# Designing a minibinder for DsbA

The target is the disulfide bond formation protein DsbA from Streptomyces.

Target sequence: MSDSTPAAPVVLDVWCELQCPDCHHALTDVHALRARYGDRLEIRLRHFPLEKHKHAYAAAQAAEEAVVQGSGWPYIEAVLARTGDLGARGEKLLVEVAGELGLDAEEFDTALIDGRHMLIVDADQAEGKAIGVTGTPTYVIGGERLDGGKSQDGLRARIEEIADRLLAERG

Starting binder: QEERAIRRWTRALRRFKERLELLKAAGVKLNTVYVAAKMKRFAKKYKRFKKSSGDSKEFKEFAKVFEEVLKIVSQ

Backbone model:
Amino acid sequence: MSDSTPAAPVVLDVWCELQCPDCHHALTDVHALRARYGDRLEIRLRHFPLEKHKHAYAAAQAAEEAVVQGSGWPYIEAVLARTGDLGARGEKLLVEVAGELGLDAEEFDTALIDGRHMLIVDADQAEGKAIGVTGTPTYVIGGERLDGGKSQDGLRARIEEIADRLLAERG
Amino acid sequence: QEERAIRRWTRALRRFKERLELLKAAGVKLNTVYVAAKMKRFAKKYKRFKKSSGDSKEFKEFAKVFEEVLKIVSQ
């Protein structure tokens, strides 16, 4: 049974929201981790819209629509690069970025209006609160919560330490 | 055509209503900033569609669903 099944990847949950500048800066670590571990590490974005960021909730739903349309991470990264513009323009930016990436902008706007992704976003936020997430970005790997933000000294190294341990335990 | 646009927005509003009903049934607190923004967009369409097609069957259905959503968000 287990001899013929590929080992499951280690999962890194990144609790974030798209109006957060610290989440934009975290992309450097996400890219480095993806390059180092490849398919052995699954990096998942978990929605945690902060109340102080008025458009984060809509942006989380937009990220889900981008996933449905096949371009989740490219969309997430494009919006994160423009957090100030998102703050000023809101959902107009979200639909515009979808169009810039060649996604179905009309369906995208409809998704932001009809609330089709509200339940997924709310479920993520509730889970984040239950495990003690209070800000973004927050990382969870191997049951350990690692608080991010402006100070990221040693954070990637700690994630790598946990990932390496978990991968060694599976192998 | 205007009738096609009214039907499309009515479908979106009906889906929105269903999501709100599910969240309320689960005891989940609504995101008031987001909900208010959506209600403003629907209210703008209400005014436009009433002016353009106020006597139509399509507008009467849209208006009915809009009133149902208003009741949900006002609780």

Every structure and binding outcome here is computed, with no experiment behind it.

## R15Y

Problem: Does R to Y at binder position 15 give stronger predicted binding than the template (the best design so far, here the starting binder)?

Solution: No, predicted binding is about level, so the template stays. In the binder's first helix, R15 forms a salt bridge with target D114 but sits near the like-charged R116. Tyrosine packs against both, perhaps trading an attraction for relief from repulsion.

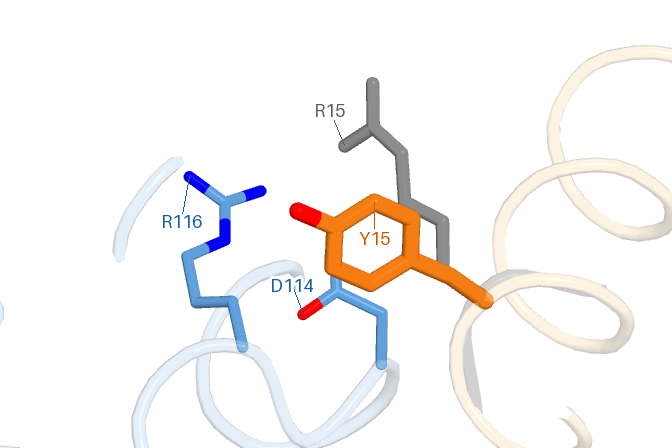
R15Y beside target D114 and R116, with the old side chain gray, the new one orange and target residues blue. The close-ups each come from a single predicted structure, whose polar contacts are dashed; the description keeps to bonds found in a majority of the models.

## L23F and Y34K

Problem: Would L to F at position 23 with Y to K at 34 be expected to mature affinity?

Solution: No, predicted affinity erodes sharply, and the template stays. L23 packs against target M118, L119 and D122. In the second helix, Y34 touches target Y57, A58, Q61 and M118, and hydrogen-bonds to Q61 and the L112 backbone. The candidate has no reliable pose. Lysine may suit this partly hydrophobic site poorly, but neither substitution is isolated.

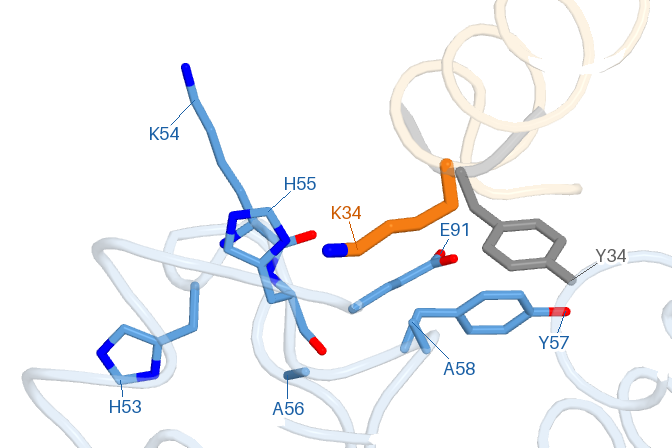
Y34K, overlaid on the earlier pose, near target Y57, A58 and E91.

## Q1N, Y34F and E67S

Problem: Do Q to N at position 1, Y to F at 34 and E to S at 67 disrupt the modelled association?

Solution: Yes, severely, so the template is unchanged. Again the pose is uncertain. Q1 and E67 have no steady target contact, while phenylalanine lacks the hydroxyl that lets Y34 hydrogen-bond. That makes position 34 a suspect, though three simultaneous changes cannot settle it.

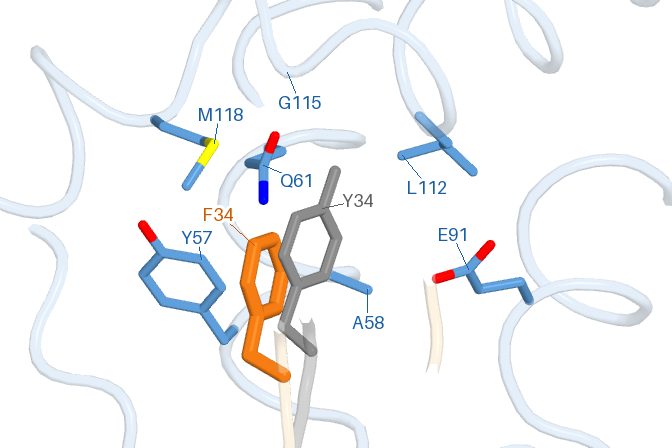
Y34F, overlaid on the earlier pose, near target Y57, Q61 and L112.

## L23Y

Problem: Does L to Y at position 23 raise, lower or preserve predicted binding?

Solution: It raises it, and this candidate becomes the template. Leucine only packs here. Tyrosine still packs against target M118 and D122, and adds hydrogen bonds to D122 and the backbones of M118 and L119. A ring with a polar tip seems to suit this mixed greasy and acidic patch.

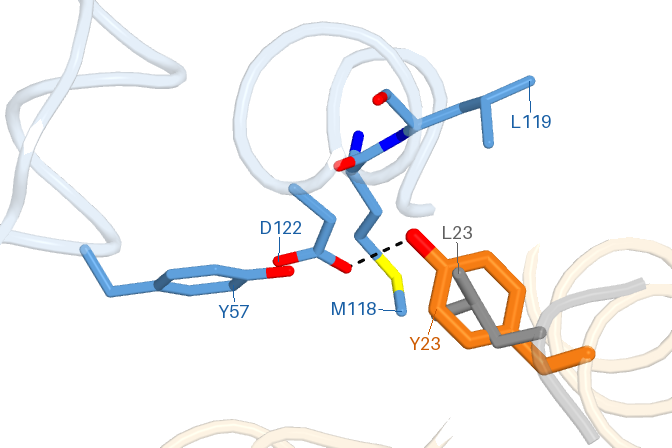
L23Y beside target M118, L119 and D122.

## L13A, L30W and A37Q

Problem: Do L to A at position 13, L to W at 30 and A to Q at 37 strengthen predicted binding?

Solution: Yes, and all three enter the template. Position 13 has no steady target contact, and loop position 30 only grazes target M118, before and after. Q37 reaches the target's K54 backbone with a hydrogen bond that alanine's side chain cannot make. Binder R4 and R8 also gain polar contacts with target E106 and T110, respectively. The credit belongs to the group.

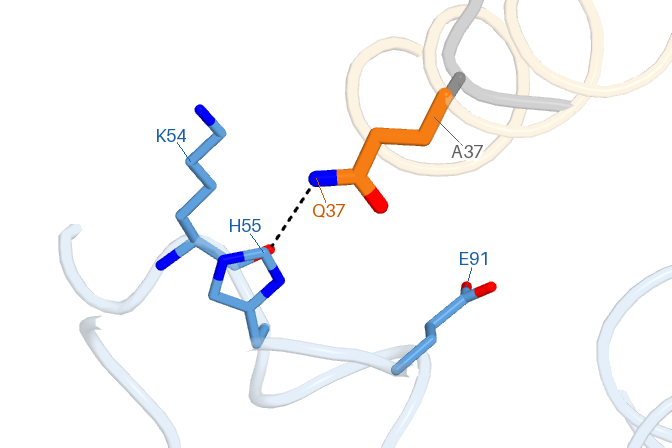
A37Q beside target K54, H55 and E91.

## L22Y

Problem: Is L to Y at position 22 predicted to mature affinity?

Solution: No, predicted affinity stays flat, and L22 remains. Leucine has no steady contact in this template, whereas tyrosine packs against target L119. Neighbouring Y23 loses its hydrogen bond to the target's M118 backbone, which may offset the gain.

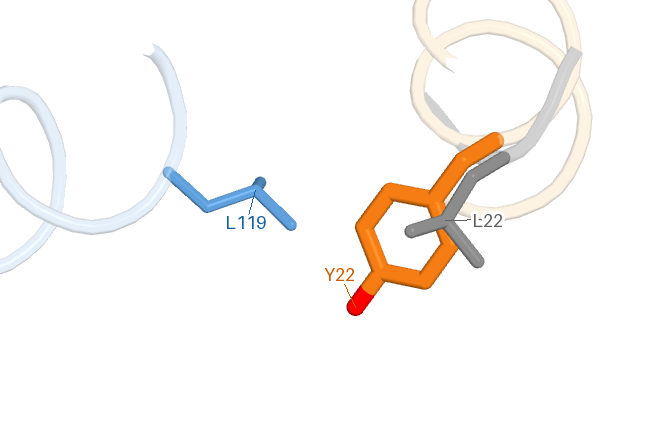
L22Y beside target L119.

## Y23F

Problem: Does Y to F at position 23 disrupt the modelled association?

Solution: Yes, the modelled association weakens, so Y23 stays. Phenylalanine packs against target M118, L119 and D122 but loses the hydrogen bonds to D122 and the M118 backbone. Since neither leucine nor phenylalanine matches tyrosine here, the hydroxyl probably supplies the advantage.

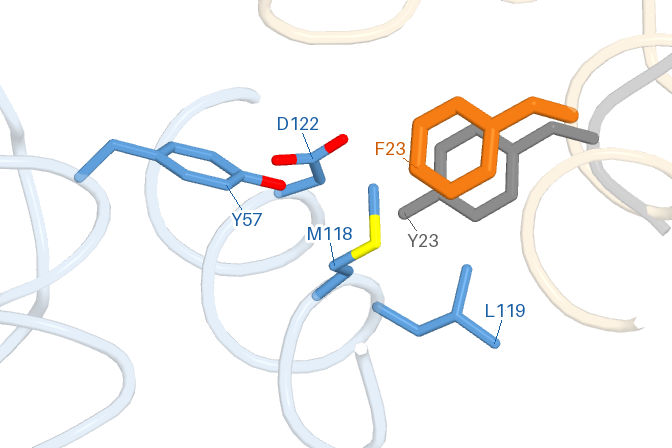
Y23F beside target M118, L119 and D122.

## Y34F and F42K

Problem: Do Y to F at position 34 and F to K at 42 raise, lower or preserve predicted binding?

Solution: They lower it greatly, and neither is kept. The ring at 34 loses its hydrogen bonds and shifts from target Q61 and M118 toward P49 and E51, still touching Y57. Position 42 only brushes target I113 with either side chain. The pair may unsettle how the second helix docks.

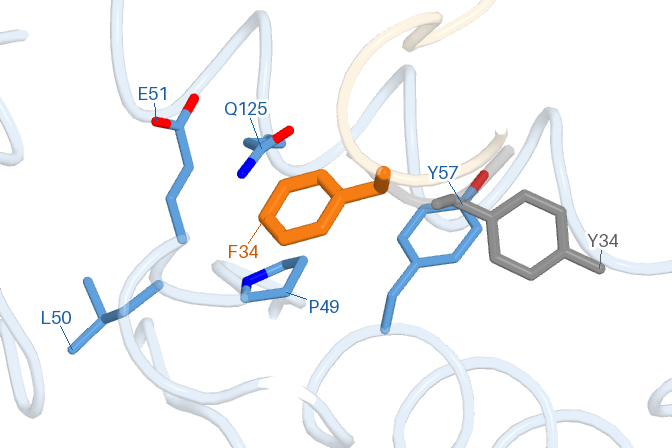
Y34F, with the old binder overlaid on the new pose, near target P49, E51 and Y57.

## W9V and K38W

Problem: Do W to V at position 9 and K to W at 38 give stronger predicted binding?

Solution: Yes, and both join the template. Valine keeps tryptophan's contact with target I113. At 38, tryptophan gives up lysine's salt bridge to target E91, but still packs against I113 and adds a hydrogen bond to its backbone. Moving the bulky ring between helices may enclose this hydrophobic residue better, though the two effects cannot be separated.

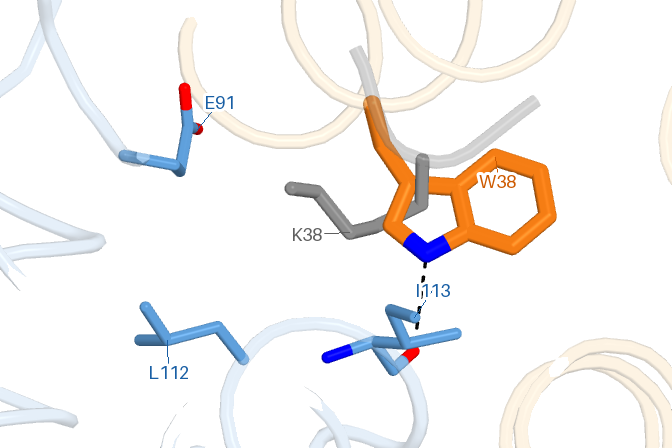
K38W beside target E91, L112 and I113.

## R19L

Problem: Would R to L at position 19 count as affinity-maturing in the predictions?

Solution: No, computed affinity holds steady, and R19 remains. Arginine hydrogen-bonds to the backbones of target D114 and G115. Leucine instead packs against G115, M118 and L119, so hydrophobic contact apparently compensates for the lost bonds.

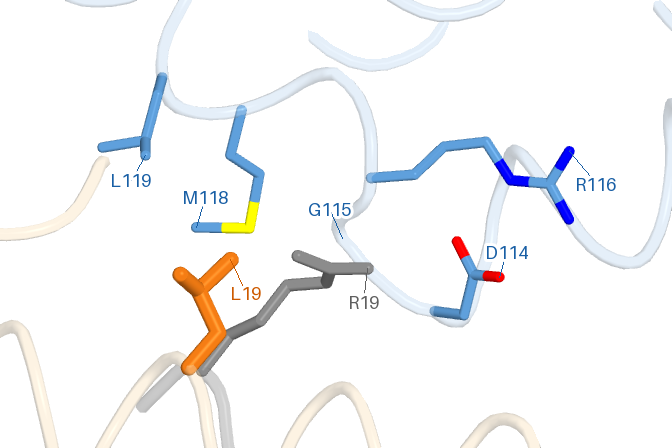
R19L beside target D114, G115, M118 and L119.

## Y34F

Problem: Does Y to F at position 34, alone, disrupt the modelled association?

Solution: No, the modelled association is essentially unaffected, and the template keeps Y34. Phenylalanine loses both hydrogen bonds and the contact with target M118, but stays against Y57, A58 and Q61. Binder R41 regains a salt bridge with target E91. The hydroxyl looks dispensable in this template, so the earlier losses with F34 may depend on the accompanying substitutions or the older templates.

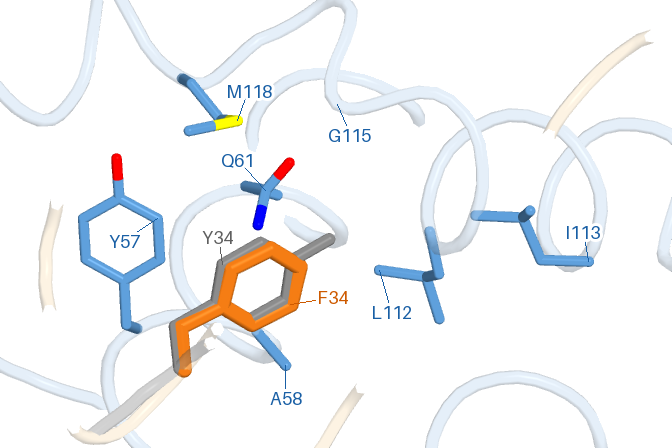
Y34F beside target Y57, A58, Q61 and M118.

## Y34F and W38Q

Problem: Do Y to F at position 34 and W to Q at 38 raise, lower or preserve predicted binding?

Solution: They lower it steeply, so the template stands. F34 again packs without hydrogen bonds. Q38 keeps both the packing and the backbone hydrogen bond with target I113, while binder V9 loses touch with that residue. Because F34 alone is tolerated, the drop points to W38Q, at least alongside F34. Tryptophan's broad nonpolar surface may be what is missing.

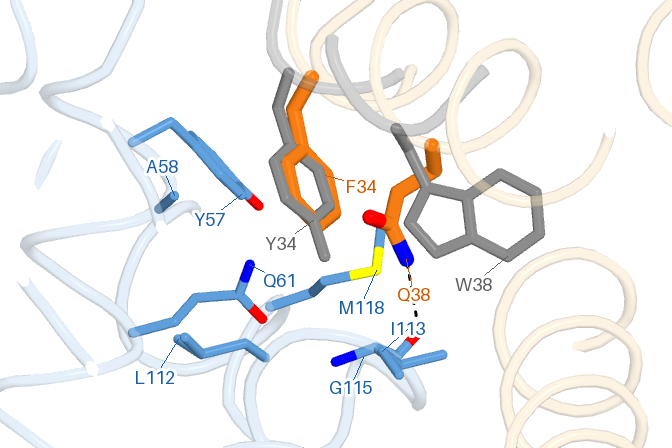
Y34F and W38Q near target Y57, Q61, I113 and M118.

## V33T

Problem: Does V to T at position 33 strengthen predicted binding?

Solution: No, predicted binding roughly matches the template, which is retained. Valine packs against target loop residues E51 and K54. The similarly sized threonine still touches K54 and hydrogen-bonds to E51, but binder R41 loses its salt bridge to target D109, possibly cancelling any benefit.

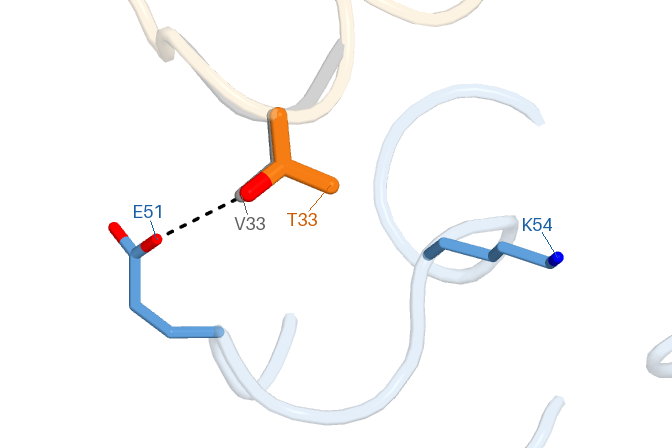
V33T beside target E51 and K54.

## V33I

Problem: Is V to I at position 33 expected to mature affinity?

Solution: No, modelled affinity is about the same, and V33 stays. Isoleucine touches the same target residues, E51 and K54. An extra carbon probably has little to gain between these charged neighbours.

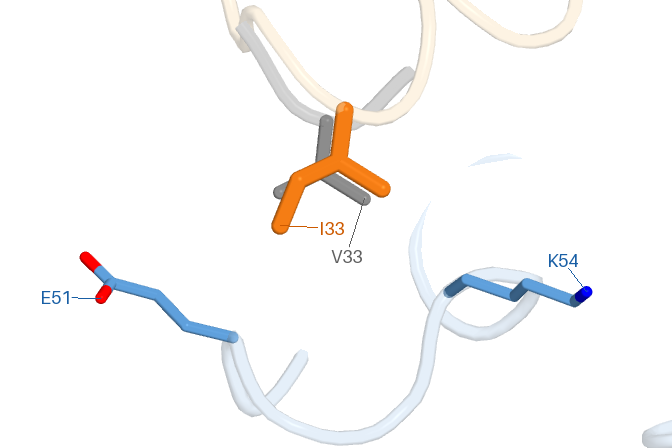
V33I beside target E51 and K54.

## W38Q and F42K

Problem: Do W to Q at position 38 and F to K at 42 disrupt the modelled association?

Solution: Yes, heavily, and neither is kept. Q38 leaves target I113 and hydrogen-bonds to the L112 backbone, while K42 replaces phenylalanine against I113. Binder V33, Y34 and Q37 each lose a contact. Swapping two aromatics for polar side chains plausibly leaves I113 poorly covered, though their separate shares are unknown.

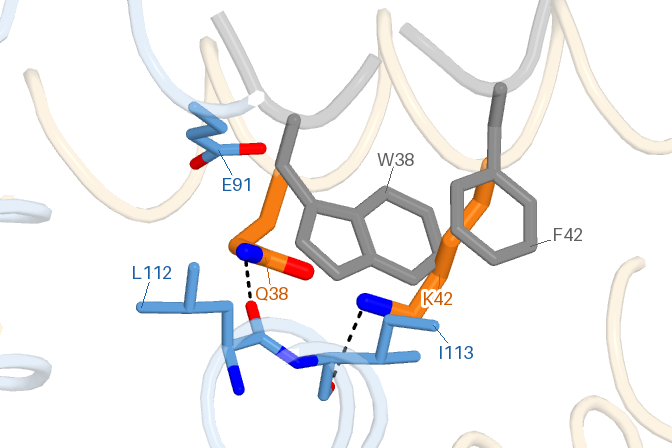
W38Q and F42K near target E91, L112 and I113.

## What this target wants from a binder

The best design carries W9V, L13A, L23Y, L30W, A37Q and K38W. It has a confidently modelled interface and is predicted to bind far better than the starting binder.

Final binder: QEERAIRRVTRAARRFKERLELYKAAGVKWNTVYVAQWMKRFAKKYKRFKKSSGDSKEFKEFAKVFEEVLKIVSQ

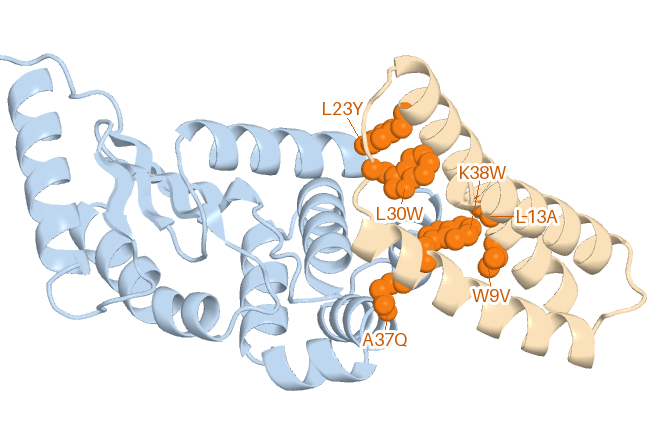
The final complex, with the target pale blue, the binder pale orange and side chains that differ from the start as orange spheres.

The predictions favor nonpolar cover for target I113, supplied by binder V9, A12, W38 and F42, with F16 against nearby D114 and M118. They favor tyrosine at 23, hydrogen-bonding to target D122, and an aromatic ring at 34 against target Y57, A58 and Q61. Around this core, binder R4, R8 and R41 pair with the target's acidic E106 and D109, and Q37 rests against K54 and H55, though none of these is tested alone.

Binder positions 15, 19, 22 and 33 tolerate the substitutions tried without a predicted gain. The predictions argue against removing the hydroxyl at 23, and against combinations that put lysine at 34 or 42, or glutamine at 38. F34 calls for caution: it is tolerated alone in the final template, but every combination containing it has much weaker predicted binding.